# Editing a minibinder against an AsnC-type helix-turn-helix protein

The target, an HTH AsnC-type domain-containing protein from the FCB group: MLDQKDHLLLKLLQDNSRISASEAGKELELSVPAASERIKKLLDGGYIKKFTVQLDSKKLGLDLTAFISVDSASSSHYKDIIVQSKKNNSVLECHSVTGEGSHLMKIRVQNSSKLESLLKEIQGWPGVVRTHTWVVLSTFKESIKLNIEMKD

The starting binder, 69 residues long: QDIESQVEIVLDVLRRFRGLSDRMSLYFRLPDGSSLSITASEAAALADDDSELADILREFAREHQALQQ

The two are predicted to dock like this:
Amino acid sequence: MLDQKDHLLLKLLQDNSRISASEAGKELELSVPAASERIKKLLDGGYIKKFTVQLDSKKLGLDLTAFISVDSASSSHYKDIIVQSKKNNSVLECHSVTGEGSHLMKIRVQNSSKLESLLKEIQGWPGVVRTHTWVVLSTFKESIKLNIEMKD
Amino acid sequence: QDIESQVEIVLDVLRRFRGLSDRMSLYFRLPDGSSLSITASEAAALADDDSELADILREFAREHQALQQ
């Protein structure tokens, strides 16, 4: 069970994952070993899935972001669609959604040529009947930061 | 973020979309606020009018950019 200092530590790490155990200890009024132990506990407990970096996709030449909705022939193909989405590194997210279509994917590729190739590939996945694409013009907010509230 | 470069990417997607299956659609927002779903056959029918869509998209992009300033 997470205590108040664990919640504060997660908030600090979401703001800056390069914060040192020394800096975290100062913020939480903990010794360096105590802060390090809490980080280890959060990792071992699966509250922190991994340390990674968030990259600027446009600076790296991934200029095209799109959302693709997939219409499936039947629910018997849902596993195949999920498996294929996991294999393709251009697919950043794949969700089973309510409403029209069976799955909604967020994708990021270099350009329109790569989007064309991706659309052809998706159309070949077992059970895919139709796709619907929204090409992103502007992204005003993109965050993986969770609003973590401690229960009373 | 350069919204004009994104408009050019969208126009290039539309041009490439003409060669794709009618089982694929692309969504656009029209100036009257309604949405348009375009299939490959519909995109092919608009091929000679892509300059009109380009103007609509550029005007939409300029309006969005102005609202963000």

Structures and outcomes alike are computed, with each edit's effect judged from a modelled interface rather than measured.

The site centres on a target strand running from Val129 to Val135, which pairs with the binder's first strand. The binder's first helix and the following loop lie against the target helix spanning Ser112 to Gln123. The start of the binder's first helix and its third helix meet the target loop from Leu137 to Phe140.

## Round 1: Arg23Tyr

Arg23Tyr, in the loop before the binder's first strand, is predicted to be harmful. Arginine hydrogen-bonds to the backbone of the target's Val128 and Val129 and rests against Arg130. A rigid ring may be unable to replace that flexible reach, but the variant has no reliable pose to check.

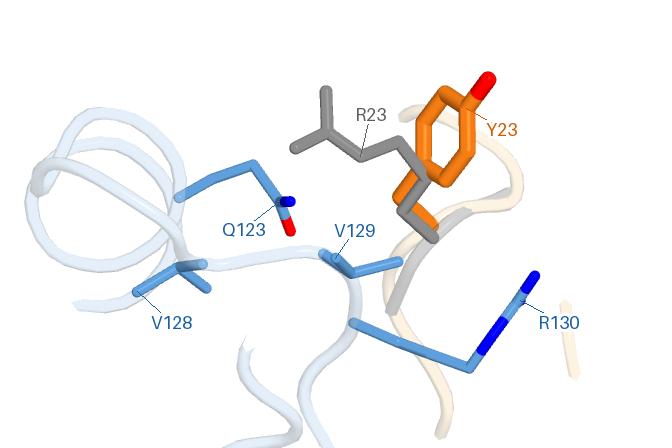
Arg23Tyr near the target's Val128, Val129 and Arg130, with the old side chain gray, the new one orange and target residues blue. Dashes in these pictures mark polar contacts in a single prediction; the discussion ignores those that don't recur across predictions.

## Round 2: Arg23Asp, Tyr27Leu, Leu30Lys and His64Asp

Together, Arg23Asp, Tyr27Leu, Leu30Lys and His64Asp make a far better predicted binder. In the third helix, where histidine had no steady contact, Asp64 hydrogen-bonds to the target's Ser138 and packs against Phe140. Nearby, the binder's Leu67 also reaches that ring.

Asp23 gives up arginine's hydrogen bonds but keeps its backbone pairing with the target's Thr131, and its negative charge may suit the neighbouring Arg130. Leu27 preserves the strand pairing and contact with the target's Trp134, while position 30 stays off the interface. No edit can take sole credit, and all four carry forward.

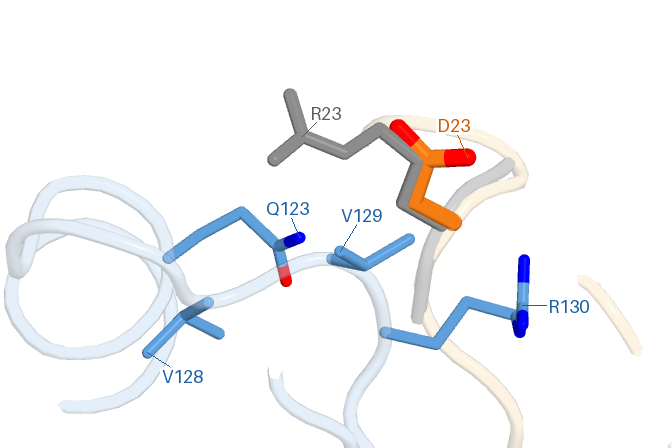
Arg23Asp beside the target's Gln123, Val128, Val129 and Arg130.

## Round 3: Met24Ser

The predicted effect of Met24Ser, in the first strand, is negative. Methionine lies against the target's Leu119 and Gln123, whereas serine hydrogen-bonds to Gln123 and the Thr131 backbone. The binder's Asp23 also loses its backbone pairing with Thr131, so the short side chain may make its bonds at the strand's expense.

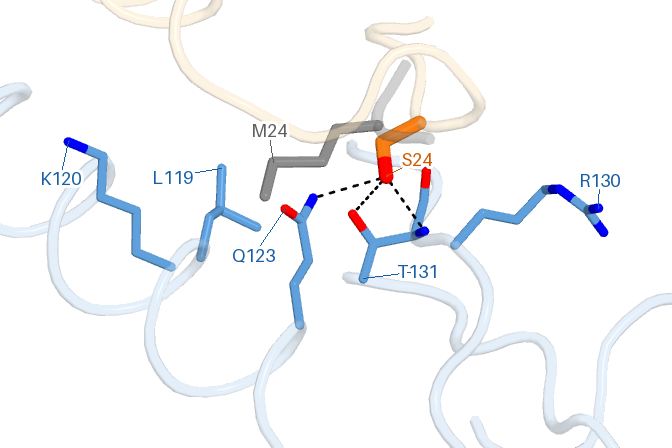
Met24Ser among the target's Leu119, Gln123 and Thr131.

## Round 4: Asp12Thr and Leu26Phe

Combining Asp12Thr with Leu26Phe is expected to hurt. In the first strand, Phe26 extends leucine's contact with the target's Thr133 to Leu119 and Val135. In the first helix, however, Thr12 and the binder's Arg16 are both left without hydrogen bonds to the target's Ser112. Either that polar loss or the larger ring could be responsible.

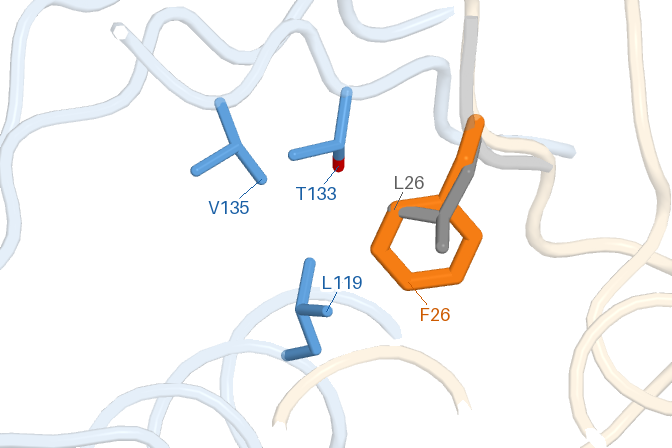
Leu26Phe facing the target's Leu119, Thr133 and Val135.

## Round 5: Gln6Trp, Leu26Ile, Leu67Glu and Gln68Ile

Gln6Trp, Leu26Ile, Leu67Glu and Gln68Ile are jointly predicted to be very harmful. The model cannot place this variant with confidence, so only the old contacts offer clues. Tryptophan is unlikely to reproduce Gln6's hydrogen bonds to the target's Lys58 and Val136 backbone, and Glu67 puts a charge where leucine met the target's Phe140.

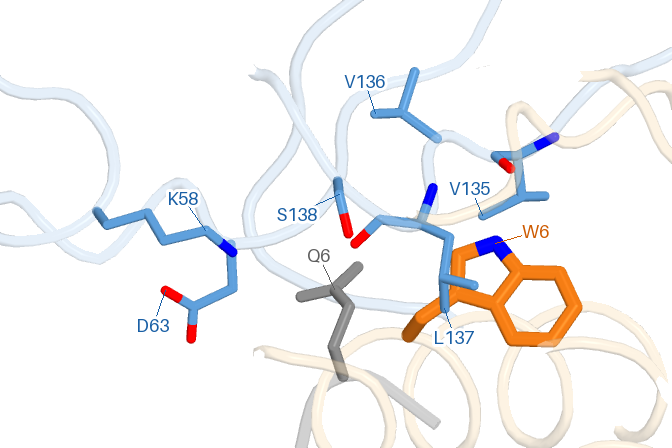
Gln6Trp near the target's Lys58, Val136 and Leu137, with the variant laid onto the earlier design's pose.

## Round 6: Met24Asn

Met24Asn is predicted to be helpful and joins the best design so far. The amide trades methionine's packing for hydrogen bonds to the target's Gln123 and Thr131, while the binder's Leu20 takes up contact with Leu119. Serine reached the same polar partners, but asparagine does so with Asp23's backbone pairing intact, which suggests that length and geometry matter.

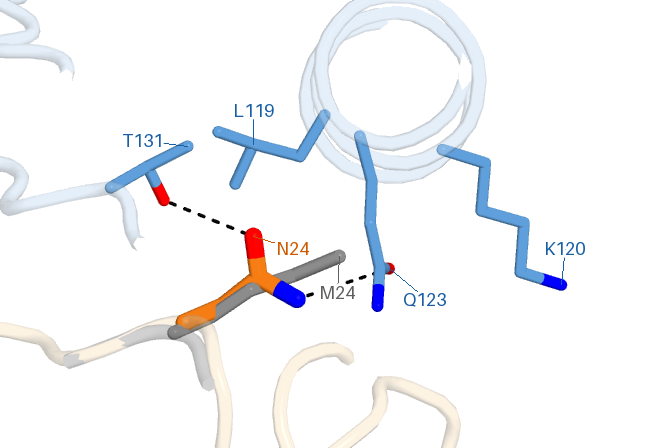
Met24Asn with the target's Leu119, Gln123 and Thr131.

## Round 7: Gln6Lys and Ser51Glu

Gln6Lys with Ser51Glu gives a better predicted binder, and both are kept. Lys6, in the first helix, still lies along the target's Leu137 but hydrogen-bonds to Ser138 instead of the Val136 backbone. Its long hydrocarbon stem and polar tip seem well matched to that pair. Position 51, in the third helix, has no steady target contact either way, though an indirect contribution remains possible.

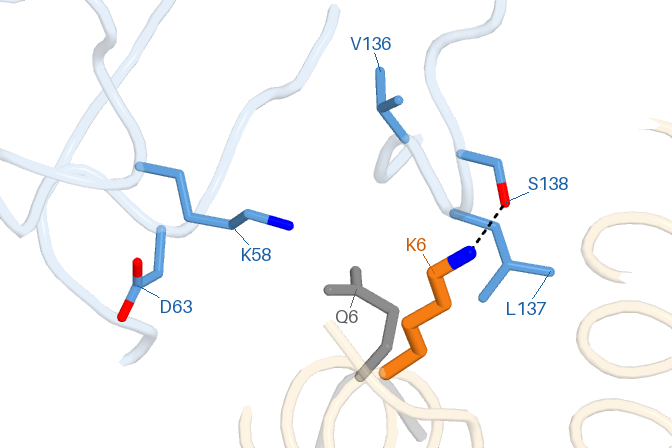
Gln6Lys beside the target's Val136, Leu137 and Ser138.

## Round 8: Arg16Lys, Ser21Ala, Asn24His and Gln68Glu

For Arg16Lys, Ser21Ala, Asn24His and Gln68Glu, the predicted effect is strongly negative. Lys16 keeps a positive charge yet loses the salt bridge to the target's Glu116. Ala21, in the loop, and His24 both give up hydrogen bonds to the target's Gln123, while Glu68 still meets Phe140. The polar losses plausibly add up, but their shares are unknown.

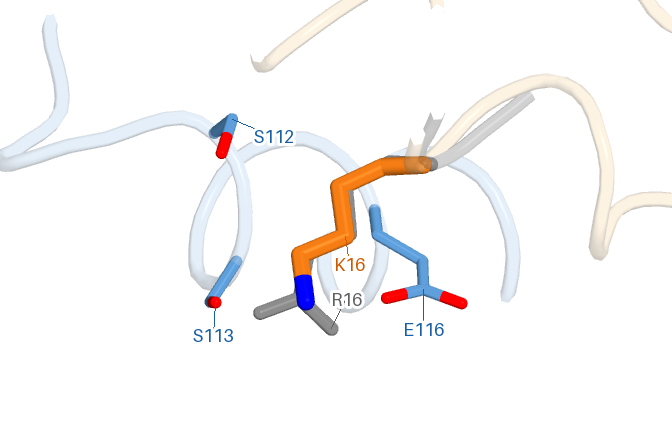
Arg16Lys opposite the target's Ser112, Ser113 and Glu116.

## Round 9: Gln68Leu

Gln68Leu, near the end of the third helix, yields a poorer predicted binder. Leucine packs against the target's Phe140 as glutamine does, so the greasier side chain finds no new partner. The binder's Leu20 and Leu27 lose touch with the target's Glu116 and His132, respectively, but the local contacts do not explain the result.

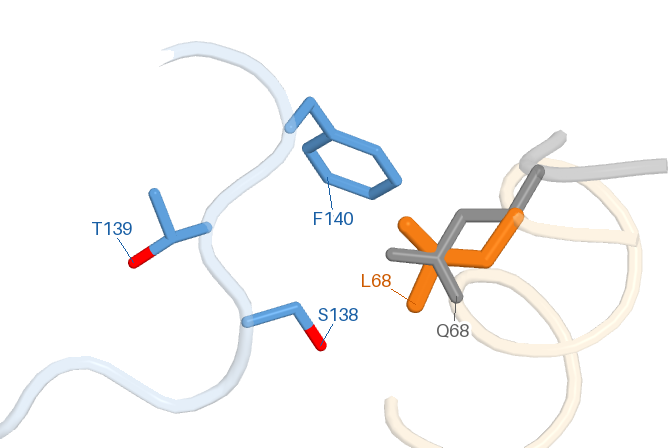
Gln68Leu next to the target's Ser138, Thr139 and Phe140.

## Round 10: Gly19Gln

Gly19Gln, at the end of the first helix, is expected to hurt. Glycine only grazes the target's Lys120, and glutamine merely brushes Lys120 and Glu116. Meanwhile, the binder's Leu20 leaves Glu116 and its Ser21 loses the hydrogen bond to the target's Gln123. Glycine may allow a turn that seats this loop well.

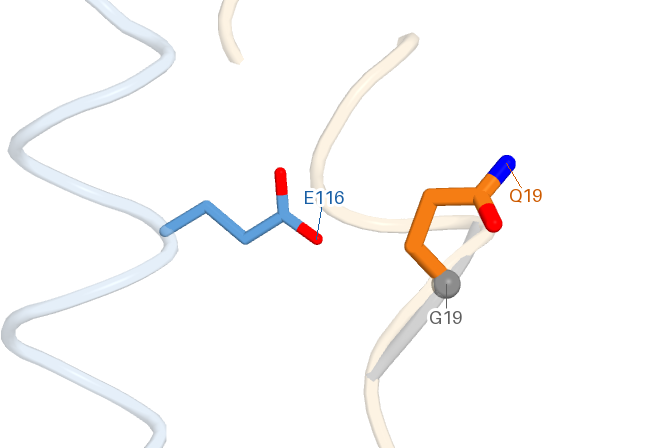
Gly19Gln near the target's Glu116.

## Round 11: Arg16Gln

Arg16Gln is predicted to be harmful. Glutamine covers the same target residues, Ser112, Ser113 and Glu116, but being neutral it cannot form the salt bridge. As a lone edit, it points to the value of arginine's charge pairing with Glu116.

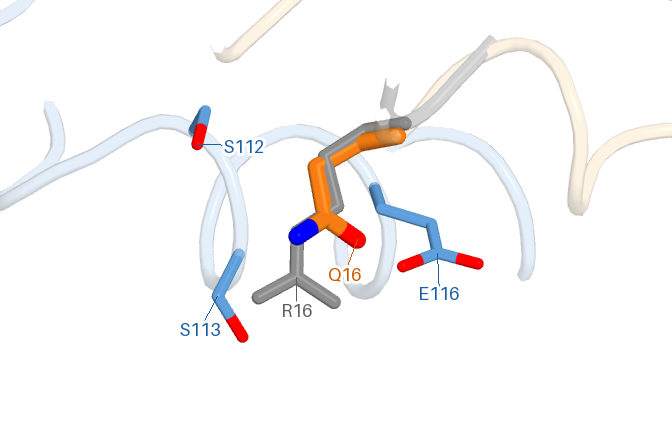
Arg16Gln against the target's Ser112, Ser113 and Glu116.

## Round 12: Arg16His and Gln68Leu

Pairing Arg16His with Gln68Leu has a negative predicted effect. His16 replaces the salt bridge with a hydrogen bond to the target's Glu116, and the binder's Asp12 gains one to Ser112. Leu68 again rests on the target's Phe140. Since Gln68Leu is unfavorable alone, histidine's own effect is uncertain.

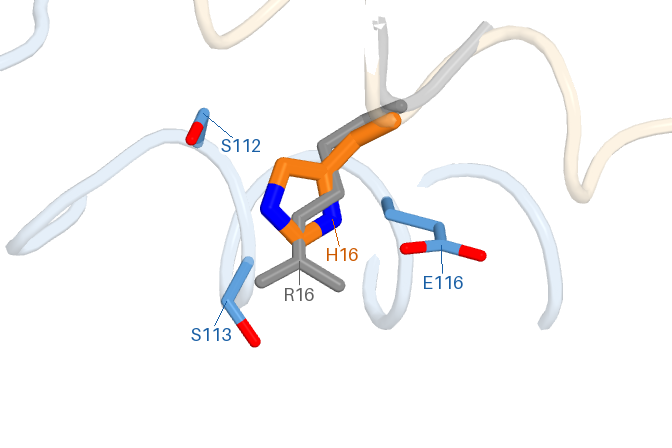
Arg16His facing the target's Ser112, Ser113 and Glu116.

## Round 13: Asp64Lys

Asp64Lys makes a much poorer predicted binder. Aspartate hydrogen-bonds to the target's Ser138 and packs against Phe140, whereas lysine only skims Leu137. Contacts also fall away at the binder's Ile9, Val13 and Ser21. A short hydrogen-bond acceptor appears to anchor this end, and a positive charge may also repel the binder's Lys6, which shares Ser138 as a partner.

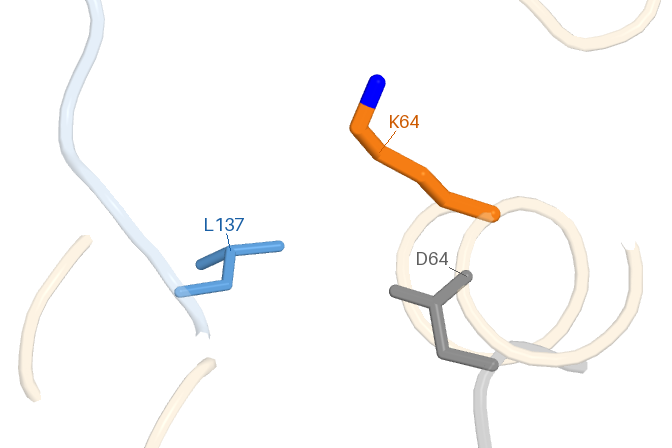
Asp64Lys near the target's Leu137, with the old binder laid onto the new pose.

## Round 14: Lys6Ala

Lys6Ala is expected to hurt badly. Alanine hardly reaches the target's Leu137 and cannot hydrogen-bond to Ser138. Both lysine and the earlier glutamine combine packing with a polar contact here, so the position seems to need length and a polar tip.

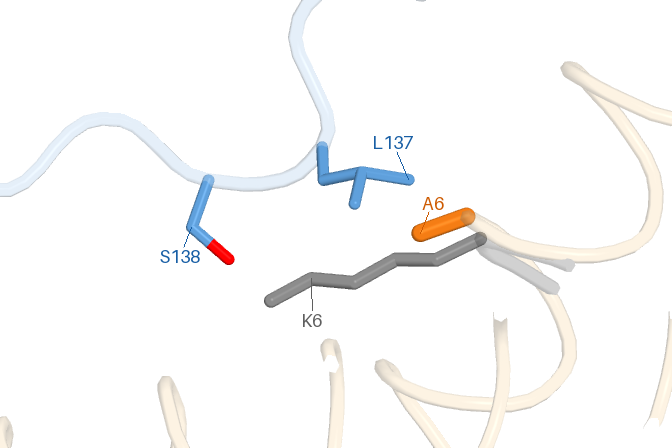
Lys6Ala beside the target's Leu137 and Ser138.

## Round 15: Asp23Leu

The predicted effect of Asp23Leu is negative. In the best design so far, aspartate hydrogen-bonds to the target's Gln123 and lies against Arg130. Leucine keeps the backbone pairing with Thr131 but only packs against Gln123 and leaves Arg130. A hydrocarbon probably suits these polar neighbours less well than a carboxylate.

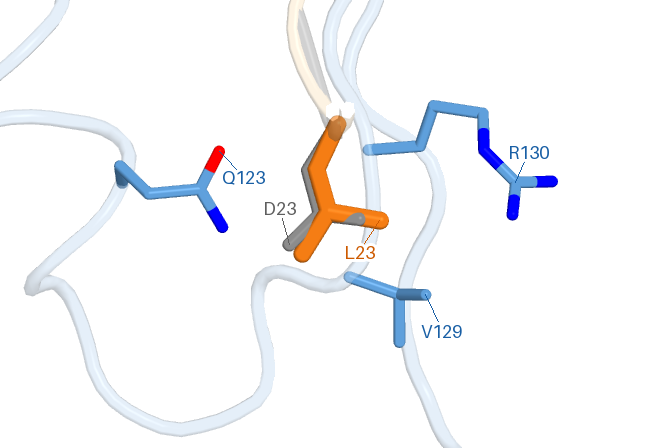
Asp23Leu among the target's Gln123, Val129 and Arg130.

## Round 16: Val10Phe and Asp23Phe

Val10Phe and Asp23Phe together are predicted to be harmful. In the first helix, Phe10 firms up a faint contact with the target's Val135. Phe23 packs against the target's Gln123 and Val129 but forfeits aspartate's hydrogen bond and its contact with Arg130. This echoes the tyrosine and leucine results at position 23, although Phe10 could contribute.

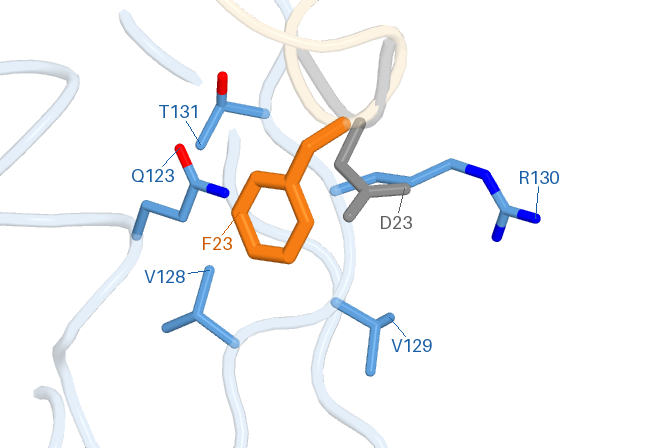
Asp23Phe with the target's Gln123, Val129, Arg130 and Thr131.

## Round 17: Asn24Gln, Leu27Tyr, Leu57Ile and Asp64Asn

Asn24Gln, Leu27Tyr, Leu57Ile and Asp64Asn give a far poorer predicted binder. Gln24 keeps asparagine's hydrogen bonds and adds one to the backbone of the target's Leu119, and Tyr27 gains one to His132. Ile57, in the third helix, only brushes the target's Leu137, as leucine does. Asn64 retains its packing but loses the hydrogen bond to the target's Ser138. That loss resembles Asp64Lys and is a plausible cause, though it is not isolated here.

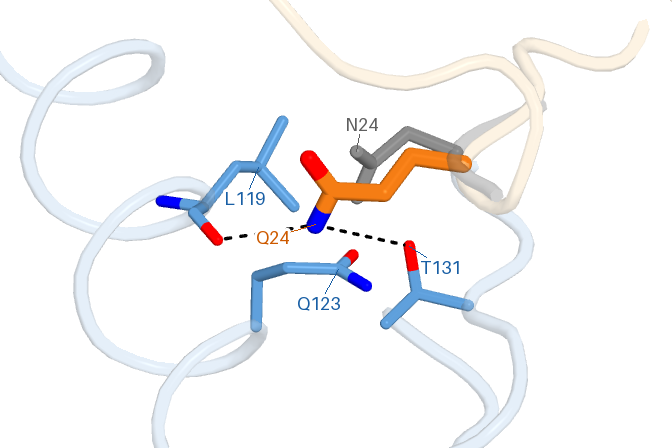
Asn24Gln beside the target's Leu119, Gln123 and Thr131.

## The resulting design

The best design overall comes from round 7 and carries Gln6Lys, Arg23Asp, Met24Asn, Tyr27Leu, Leu30Lys, Ser51Glu and His64Asp. It is a far better predicted binder than the start, with a confidently modelled interface.

Its sequence: QDIESKVEIVLDVLRRFRGLSDDNSLLFRKPDGSSLSITASEAAALADDDEELADILREFAREDQALQQ

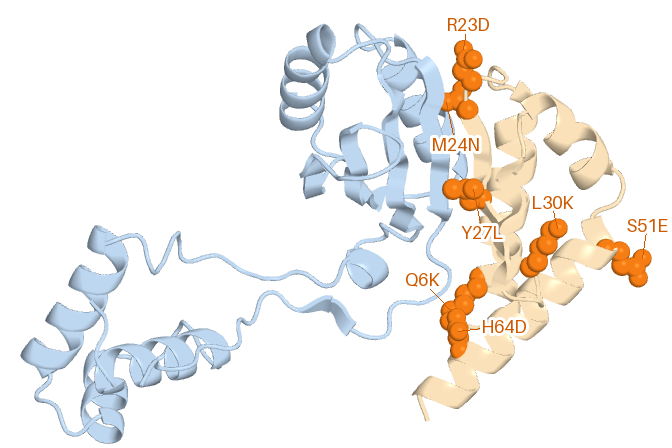
The whole final complex, with the target pale blue, the binder pale orange and side chains that differ from the start as orange spheres.

## What this target wants from a binder

The predictions favor backbone pairing between binder positions 23 to 27 and the target's Thr131 and Thr133, flanked by well-placed polar side chains. At the target's Leu137 and Ser138, they favor a long, polar-tipped lysine at binder position 6 and aspartate at 64. Lone substitutions are costliest at these two positions.

Along the target helix, they favor the binder's Arg16 for a salt bridge to Glu116, and its Ser21, Asp23 and Asn24 for hydrogen bonds to Gln123, with Gly19 kept before the loop. The binder's Val13, Phe17 and Leu20 cover the target's Leu115 and Leu119, though no round varies them. The binder's Leu67 and Gln68 rest on the target's Phe140.

The predictions argue against hydrophobic or aromatic residues at binder position 23, alanine at 6, lysine at 64, serine at 24, glutamine at 16 or 19, and leucine at 68. Extra packing is not expected to pay when it costs these polar contacts.